The surface to be covered lies on an S-layer homology domain-containing protein from Paenibacillus. It is built from helices and adjoining loops, and it mixes nonpolar side chains with charged groups and exposed backbone. The binder is a nanobody of 118 residues. Every structure and every effect on binding described here comes from computation, not experiment.

Target sequence: MLDEKTETSVELTRGEAVVLLNRLFGIQGKKNESFNDVEQGSDCAEAIGAASQLGLVRGTGIRQFSPQGRVRTLDYLVMLHRYLVGLNLLAPERHRRGAAGEFELNRVPFYAREAVLYFQDGGYLAEGSVPGCLFRPIPRVEAIALLDKLRPAFLEYLPQENKENSLD

Starting nanobody: EVQLVESGGGLVQPGGSLRLSCTASGMTGFNYATGWYRQAPGNQRELAATIPINGKPRYADSVKGRFTISRDKNTVYLQMNSLKPEDTAVYYCHLMSLTSTVRVEDYWGQGTQVTVSS

Computed backbone of the complex, before any changes:
């Protein structure tokens, strides 16, 4: 039986992740022409269409996005990092290798190392949450909390309506 | 291999104008973010203007209304009007590609000097 208390611990879906990120960064919706498993008119379809056209998100297979699939923390960080890069919100010299020994980057899949480093070096990851928590599905509240921690770093680049308000 | 070649820098009087150009070669497409950064002696490099992947230009507060970034295929321009002595800096073209799934690929020009002397 689901109630409002259990909904705060609900794991984020891939479609929801794209909706959240597009809202934060003010990305206008666009018809999905890339993926067969994204229903026209669904809550996430236009967000996925826009993000896909810009190259900000990738599918899970040939013309498959898996919008109802759960997002591991690690893959959410990769997705968010691609938005930051594509919107030119990261300092270009930010190829930080800071405290890499603290959580052993060799346990992080190669494709995700730059993203994990960025968020670890910026202090956005909770101490003791890595590397084990990276491979678990991210709860929606934690995904939103990360975005709220991030907002001050990019305030001037966000749509005006998102500068002070929570995304949820 | 991607190479960026800047041109258009020089010496100009306050109130004058310059147009910087940055031509990219070796690119396989146009799905990338681009921008102009500048660095005065003793200062950190700072973003002056960018066209991110969403195509919506963005400017540092210090240059808004005076600078205009634009892009025509593989060439990025920075039109600089109403120049001030504080605009004196080396201007760097920057390009950032999302085609790699492994790492961010970014490229820099060698820089072009802009000097605004009173």
């Amino acid at each position: 039986m689901l109630d409002e208390k259990t909904e705060t611990s609900v794991e984020l879906t891939r479609g929801e992740a794209v909706v959240l990120l597009n809202r934060l960064f003010g990305i206008q919706g666009k018809k999905n022409e890339s993926f067969n498993d994204v229903e026209q008119g669904s809550d996430c379809a236009e967000a996925i269409g826009a993000a896909s056209q810009l190259g900000l998100v990738r599918g899970t297979g040939i013309r498959q996005f898996s919008p109802q699939g759960r997002v591991r923390t690690l893959d959410y960080l990769v997705m968010l990092h691609r938005y930051l890069v594509g919107l030119n919100l990261l300092a270009p010299e930010r190829h930080r290798r800071g405290a890499a020994g603290e959580f052993e980057l060799n346990r992080v899949p190669f494709y995700a190392r730059e993203a994990v480093l960025y968020f670890q070096d910026g202090g956005y990851l909770a101490e003791g949450s890595v590397p084990g928590c990276l491979f678990r599905p991210i709860p929606r509240v934690e995904a939103i909390a990360l975005l709220d921690k991030l907002r001050p770093a990019f305030l001037e680049y966000l749509p005006q309506e998102n500068k002070e308000n929570s995304l949820d | 291999e991607v190479q960026l070649v800047e041109s258009g820098g020089g010496l100009v009087q306050p109130g004058g104008s310059l147009r910087l150009s940055c031509t990219a070669s070796g690119m396989t497409g146009f799905n990338y973010a681009t921008g102009w950064y500048r660095q005065a002696p003793g200062n950190q490099r700072e973003l002056a203007a960018t066209i991110p992947i969403n195509g919506k230009p963005r400017y540092a507060d210090s240059v808004k209304g005076r600078f205009t970034i634009s892009r025509d295929k593989n060439t990025v321009y920075l039109q600089m009007n109403s120049l001030k002595p504080e605009d004196t800096a080396v201007y760097y073209c920057h390009l950032m590609s999302l085609t790699s799934t492994v790492r961010v690929e970014d490229y820099w020009g060698q820089g072009t000097q802009v000097t605004v002397s009173s």

Numbering is sequential along each chain and follows no antibody scheme. At the start, the nanobody's CDR2 lies against target Gly86, Leu87 and Asn88, its CDR3 reaches target Arg58, Val85 and Phe110, and its framework rests on target Pro92. Each step mutates the baseline, meaning the best design so far.

Step 1 is T50V, and its predicted effect is much weaker binding. In CDR2, Thr50 packs against target Asn88 and hydrogen bonds to it. Valine has nearly the same shape but no hydroxyl, and the variant has no reliable pose. The site may need threonine's particular combination of shape and polarity.

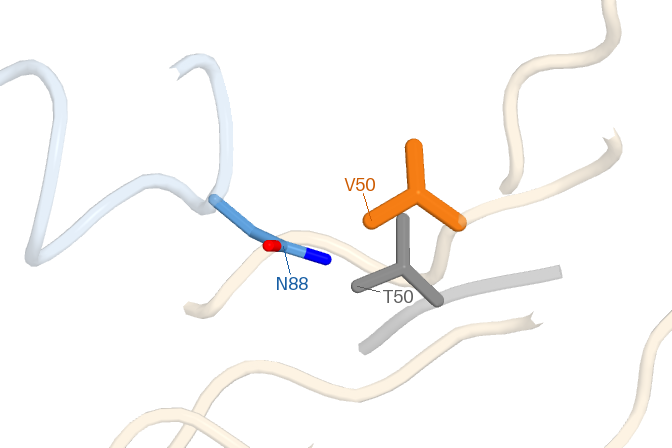
T50V beside target Asn88, with the old side chain in gray, the new one in orange and the target in blue. Only one of the repeated predictions is pictured each time, with dashes for its possible hydrogen bonds; the discussion ignores those that don't recur across predictions.

If T50Y, T101S and D106V are made together in step 2, the nanobody is predicted to bind far worse. Besides replacing Thr50, this changes two CDR3 residues: Thr101, which leans on target Arg58, and Asp106, which grazes target Pro92. The variant cannot be placed with confidence, and no single mutation can be blamed.

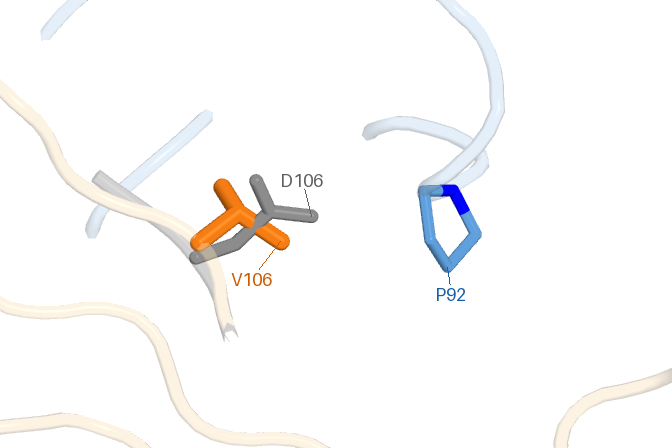
D106V near target Pro92, laid onto the baseline pose.

With T34L in place in step 3, the nanobody falls far below the baseline in predicted binding. Thr34, in CDR1, only brushes target Asn88, yet leucine leaves no dependable pose. So faint a contact does not explain the loss.

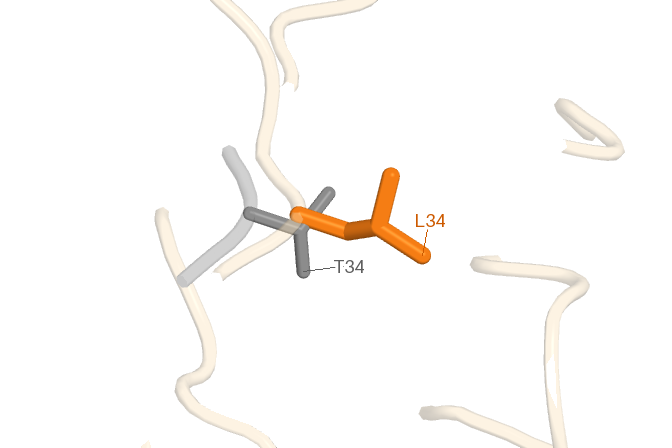
T34L on the baseline pose, with no target residue near enough to draw.

Step 4 combines N31F, T50W and V104W, and affinity is expected to drop sharply. Asn31 in CDR1 skims target Leu54 and Gly55, while Val104 in CDR3 packs against target Val85 and bonds through its backbone to target Glu114. Aromatic rings here and at position 50 may crowd the interface, though no trustworthy pose shows this.

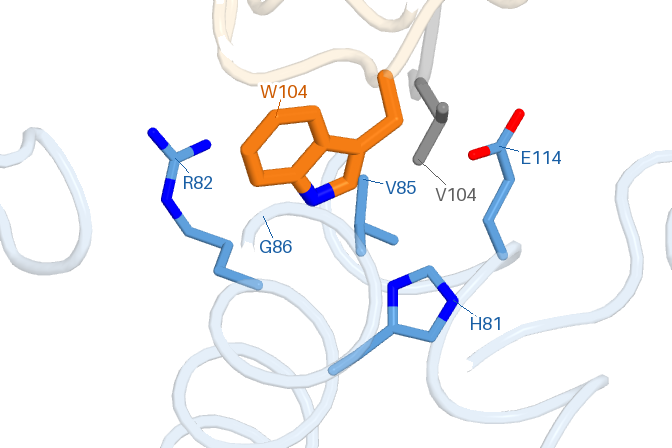
V104W on the baseline pose, among target His81, Val85 and Glu114.

Step 5 is P52S, whose predicted effect is stronger binding. This CDR2 position packs against target Leu87 with either residue, so the differences lie around it. Binder Ala33 now meets target Gly86 and Asn88, and binder Thr34 gains a backbone hydrogen bond to Asn88. In exchange, Thr50 loses its bond to Asn88, and binder Asn54 and Arg58 lose contacts with Leu87. Removing the rigid proline ring plausibly lets the loops settle differently. P52S joins the baseline.

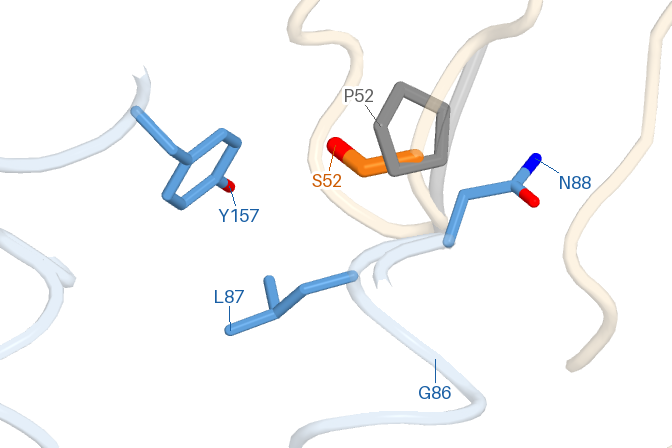
P52S with target Gly86, Leu87, Asn88 and Tyr157.

If T34I is made in step 6, the nanobody is expected to bind much worse. The pose shifts, and isoleucine keeps no stable contact with the target. Binder positions 34 and 51 both lose backbone bonds to target Asn88, Ala33 leaves target Gly86, and binder Lys56 stops packing against target Tyr157. Thr50 regains its hydrogen bond, evidently too little to compensate. As with leucine, a larger nonpolar side chain seems to fit poorly here.

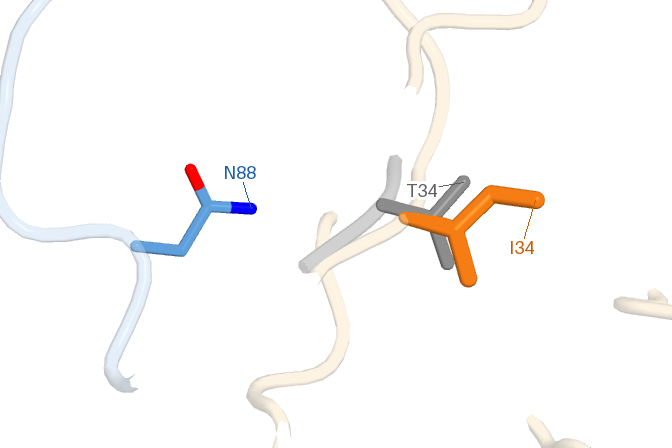
T34I beside target Asn88.

With T50S, L98E and D106I in step 7, modelled binding falls far short of the baseline. In the baseline, Thr50 rests on target Asn88, Leu98 in CDR3 packs against target Arg82 and Val85, and Asp106 forms a salt bridge with target Arg94. The mutations trim the first, charge the second and neutralize the third. Any of these could account for the uncertain pose.

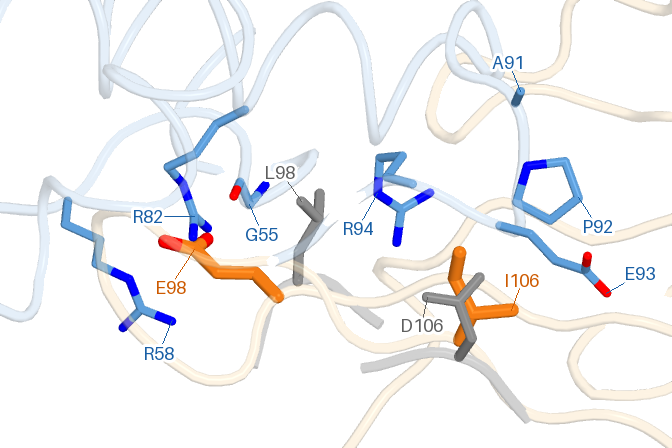
L98E and D106I on the baseline pose, near target Arg58, Arg82, Pro92 and Arg94.

In the event of V104I, step 8, affinity is predicted to decrease greatly. Val104 nestles among target Val85, Arg94 and Glu114. One extra carbon is enough to lose a reliable pose, which suggests a closely fitted site.

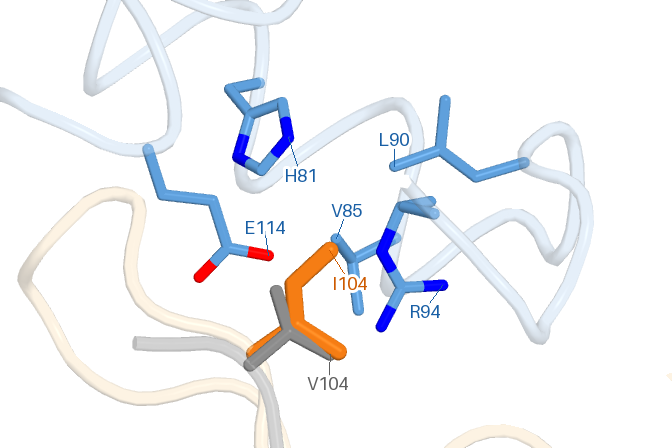
V104I on the baseline pose, with target Val85, Arg94 and Glu114.

Step 9 brings A33L, S52I and N54Y, and the expected effect is far weaker binding. Binder Ala33 and Ser52 lie against target residues 86 to 88, while binder Asn54 touches target Leu54 and hydrogen bonds to target Tyr157. All three grow, perhaps beyond the room available, and no convincing complex emerges.

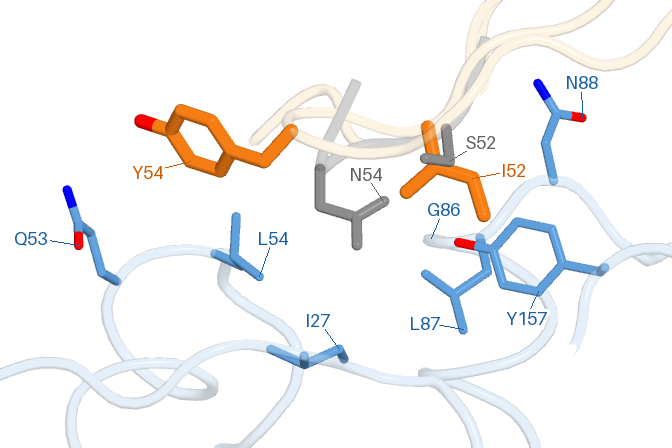
N54Y and S52I on the baseline pose, near target Leu54, Leu87 and Tyr157.

If A33N, T34Y and T101W are made in step 10, predicted binding is much worse. Larger residues replace two that face target Asn88 and one that rests on target Arg58. The pose becomes uncertain. This agrees with the earlier results at position 34, although the three effects cannot be separated.

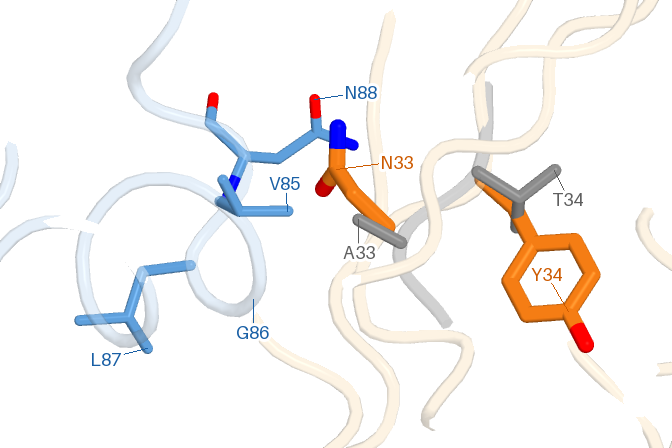
A33N and T34Y on the baseline pose, beside target Val85 through Asn88.

With T101V alone in step 11, the nanobody is predicted to underperform the baseline by a wide margin. Thr101 packs against target Arg58, and exchanging its hydroxyl for a methyl leaves no dependable pose. Polarity may help beside a charged residue, but the contact itself does not explain so large a loss.

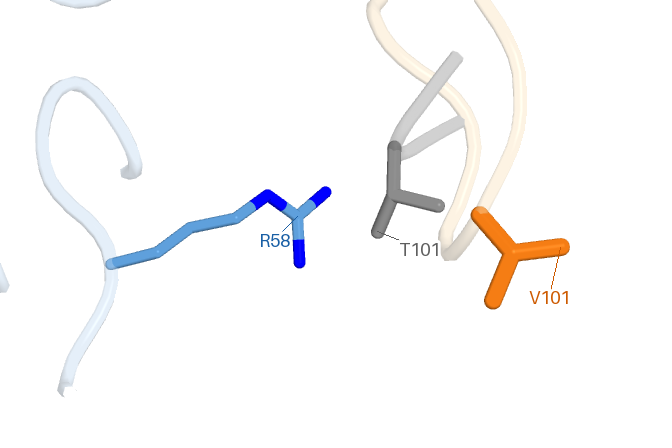
T101V on the baseline pose, next to target Arg58.

Step 12 combines A33G, K56N and V104T, and computed affinity falls steeply. Glycine removes the methyl near target Gly86 and Asn88, asparagine shortens the CDR2 lysine that reaches target Tyr157, and threonine puts a hydroxyl near target Val85. With no credible pose, each remains a possible cause.

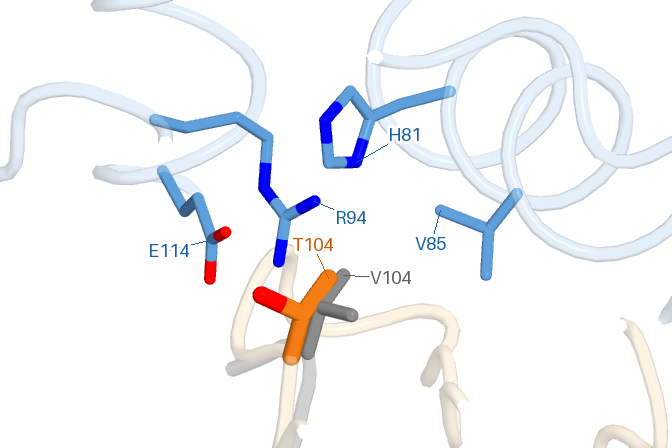
V104T on the baseline pose, among target His81, Val85, Arg94 and Glu114.

Step 13 introduces N31D, K56Y and D106R, and the predicted effect is stronger binding. Asp31 trades packing against target Leu54 for a salt bridge with target Arg58. Tyr56 gives up the lysine's hold on target Tyr157 and finds no lasting partner. Arg106 loses the salt bridge to target Arg94 but forms one with target Glu114, bonds to the backbone of target Pro92, and packs against target Glu93 and Arg94 despite the latter's like charge.

Elsewhere in CDR3, His94 and Ser100 gain hydrogen bonds to target Pro92 and Arg82 respectively, and Arg103 meets target Phe110. Binder Val104 loses its packing against target Arg94 and its bond to target Glu114, and binder Arg58 leaves target Leu89. The new charge pairs plausibly outweigh these losses, and all three mutations enter the baseline.

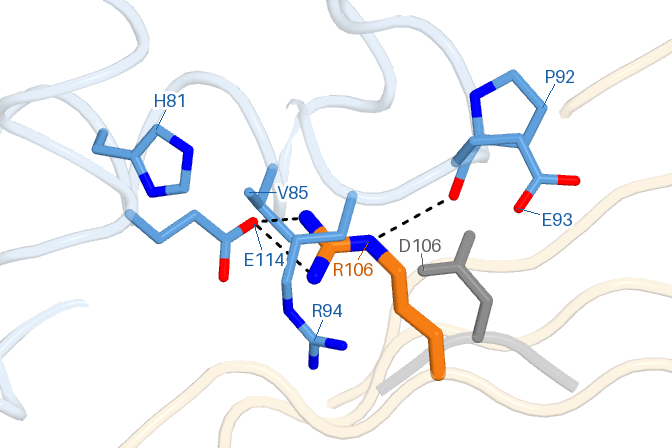
D106R with target Pro92, Glu93, Arg94 and Glu114.

If the reversal D31N is made in step 14, the nanobody is expected to bind worse. Asparagine packs against target Leu54 and Gly55, and the salt bridge to target Arg58 is gone. Since the two side chains are nearly equal in size, the charge of Asp31 appears to help in its own right, and it stays.

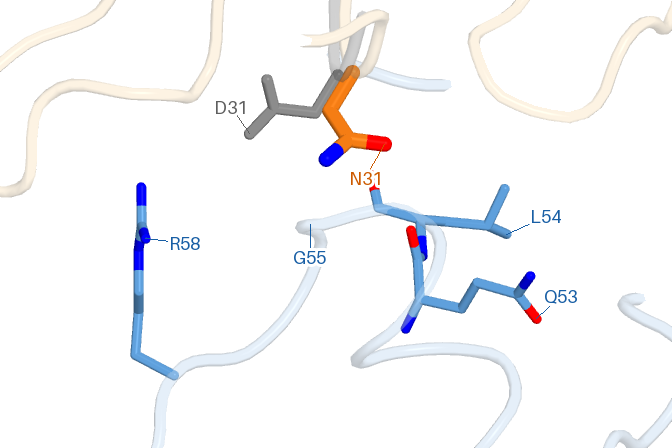
D31N with target Leu54, Gly55 and Arg58.

With D31N, T50N and Y56K in step 15, computed binding trails the baseline badly, and the pose is unreliable. The loss exceeds that of D31N alone. Lys56 was tolerated earlier, so suspicion falls on replacing Thr50 against target Asn88, though this step does not isolate it.

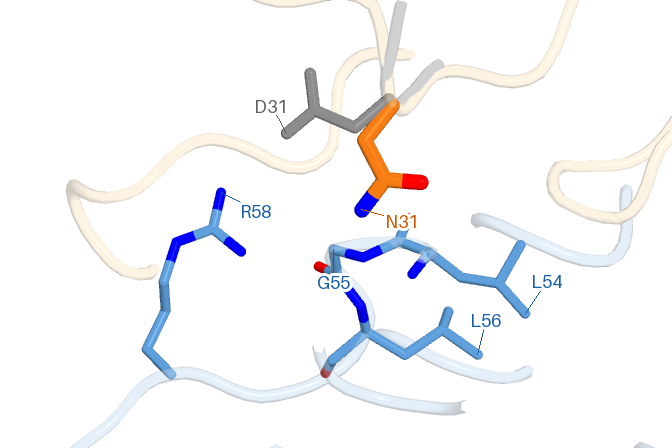
D31N on the baseline pose, near target Leu54, Gly55, Leu56 and Arg58.

The best design is that of step 13. It carries N31D, P52S, K56Y and D106R, and is predicted to bind far better than the start.

Final nanobody: EVQLVESGGGLVQPGGSLRLSCTASGMTGFDYATGWYRQAPGNQRELAATISINGYPRYADSVKGRFTISRDKNTVYLQMNSLKPEDTAVYYCHLMSLTSTVRVERYWGQGTQVTVSS

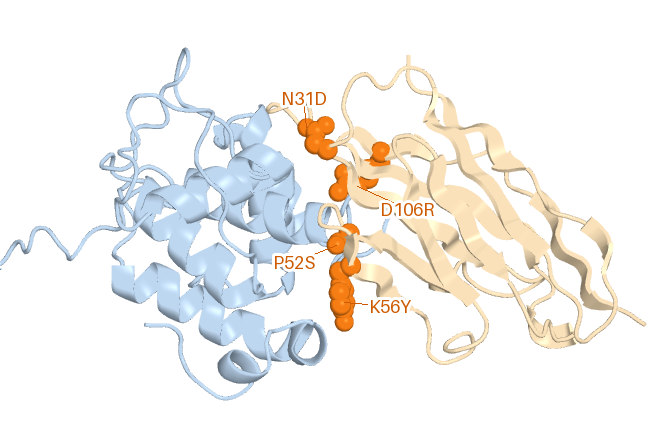
The final complex, with the target in pale blue, the nanobody in pale orange and the changed side chains as orange spheres.

The predictions favor a binder whose backbone can hydrogen bond to target Gly86 and Asn88, with small side chains nearby: Ala33, Thr34, Thr50 and Ser52. They keep nonpolar Met96, Leu98 and Val104 against target Val85, aromatic Tyr37 and Trp108 against target Pro92, and Thr101 against target Arg58. They also favor a negative charge at binder position 31 facing that arginine and, less certainly, a long positive side chain at 106 reaching target Glu114. Tyr56 has no demonstrated benefit of its own. The changes to avoid are larger nonpolar residues at position 34, proline at 52, and even conservative substitutions at 50, 101 and 104.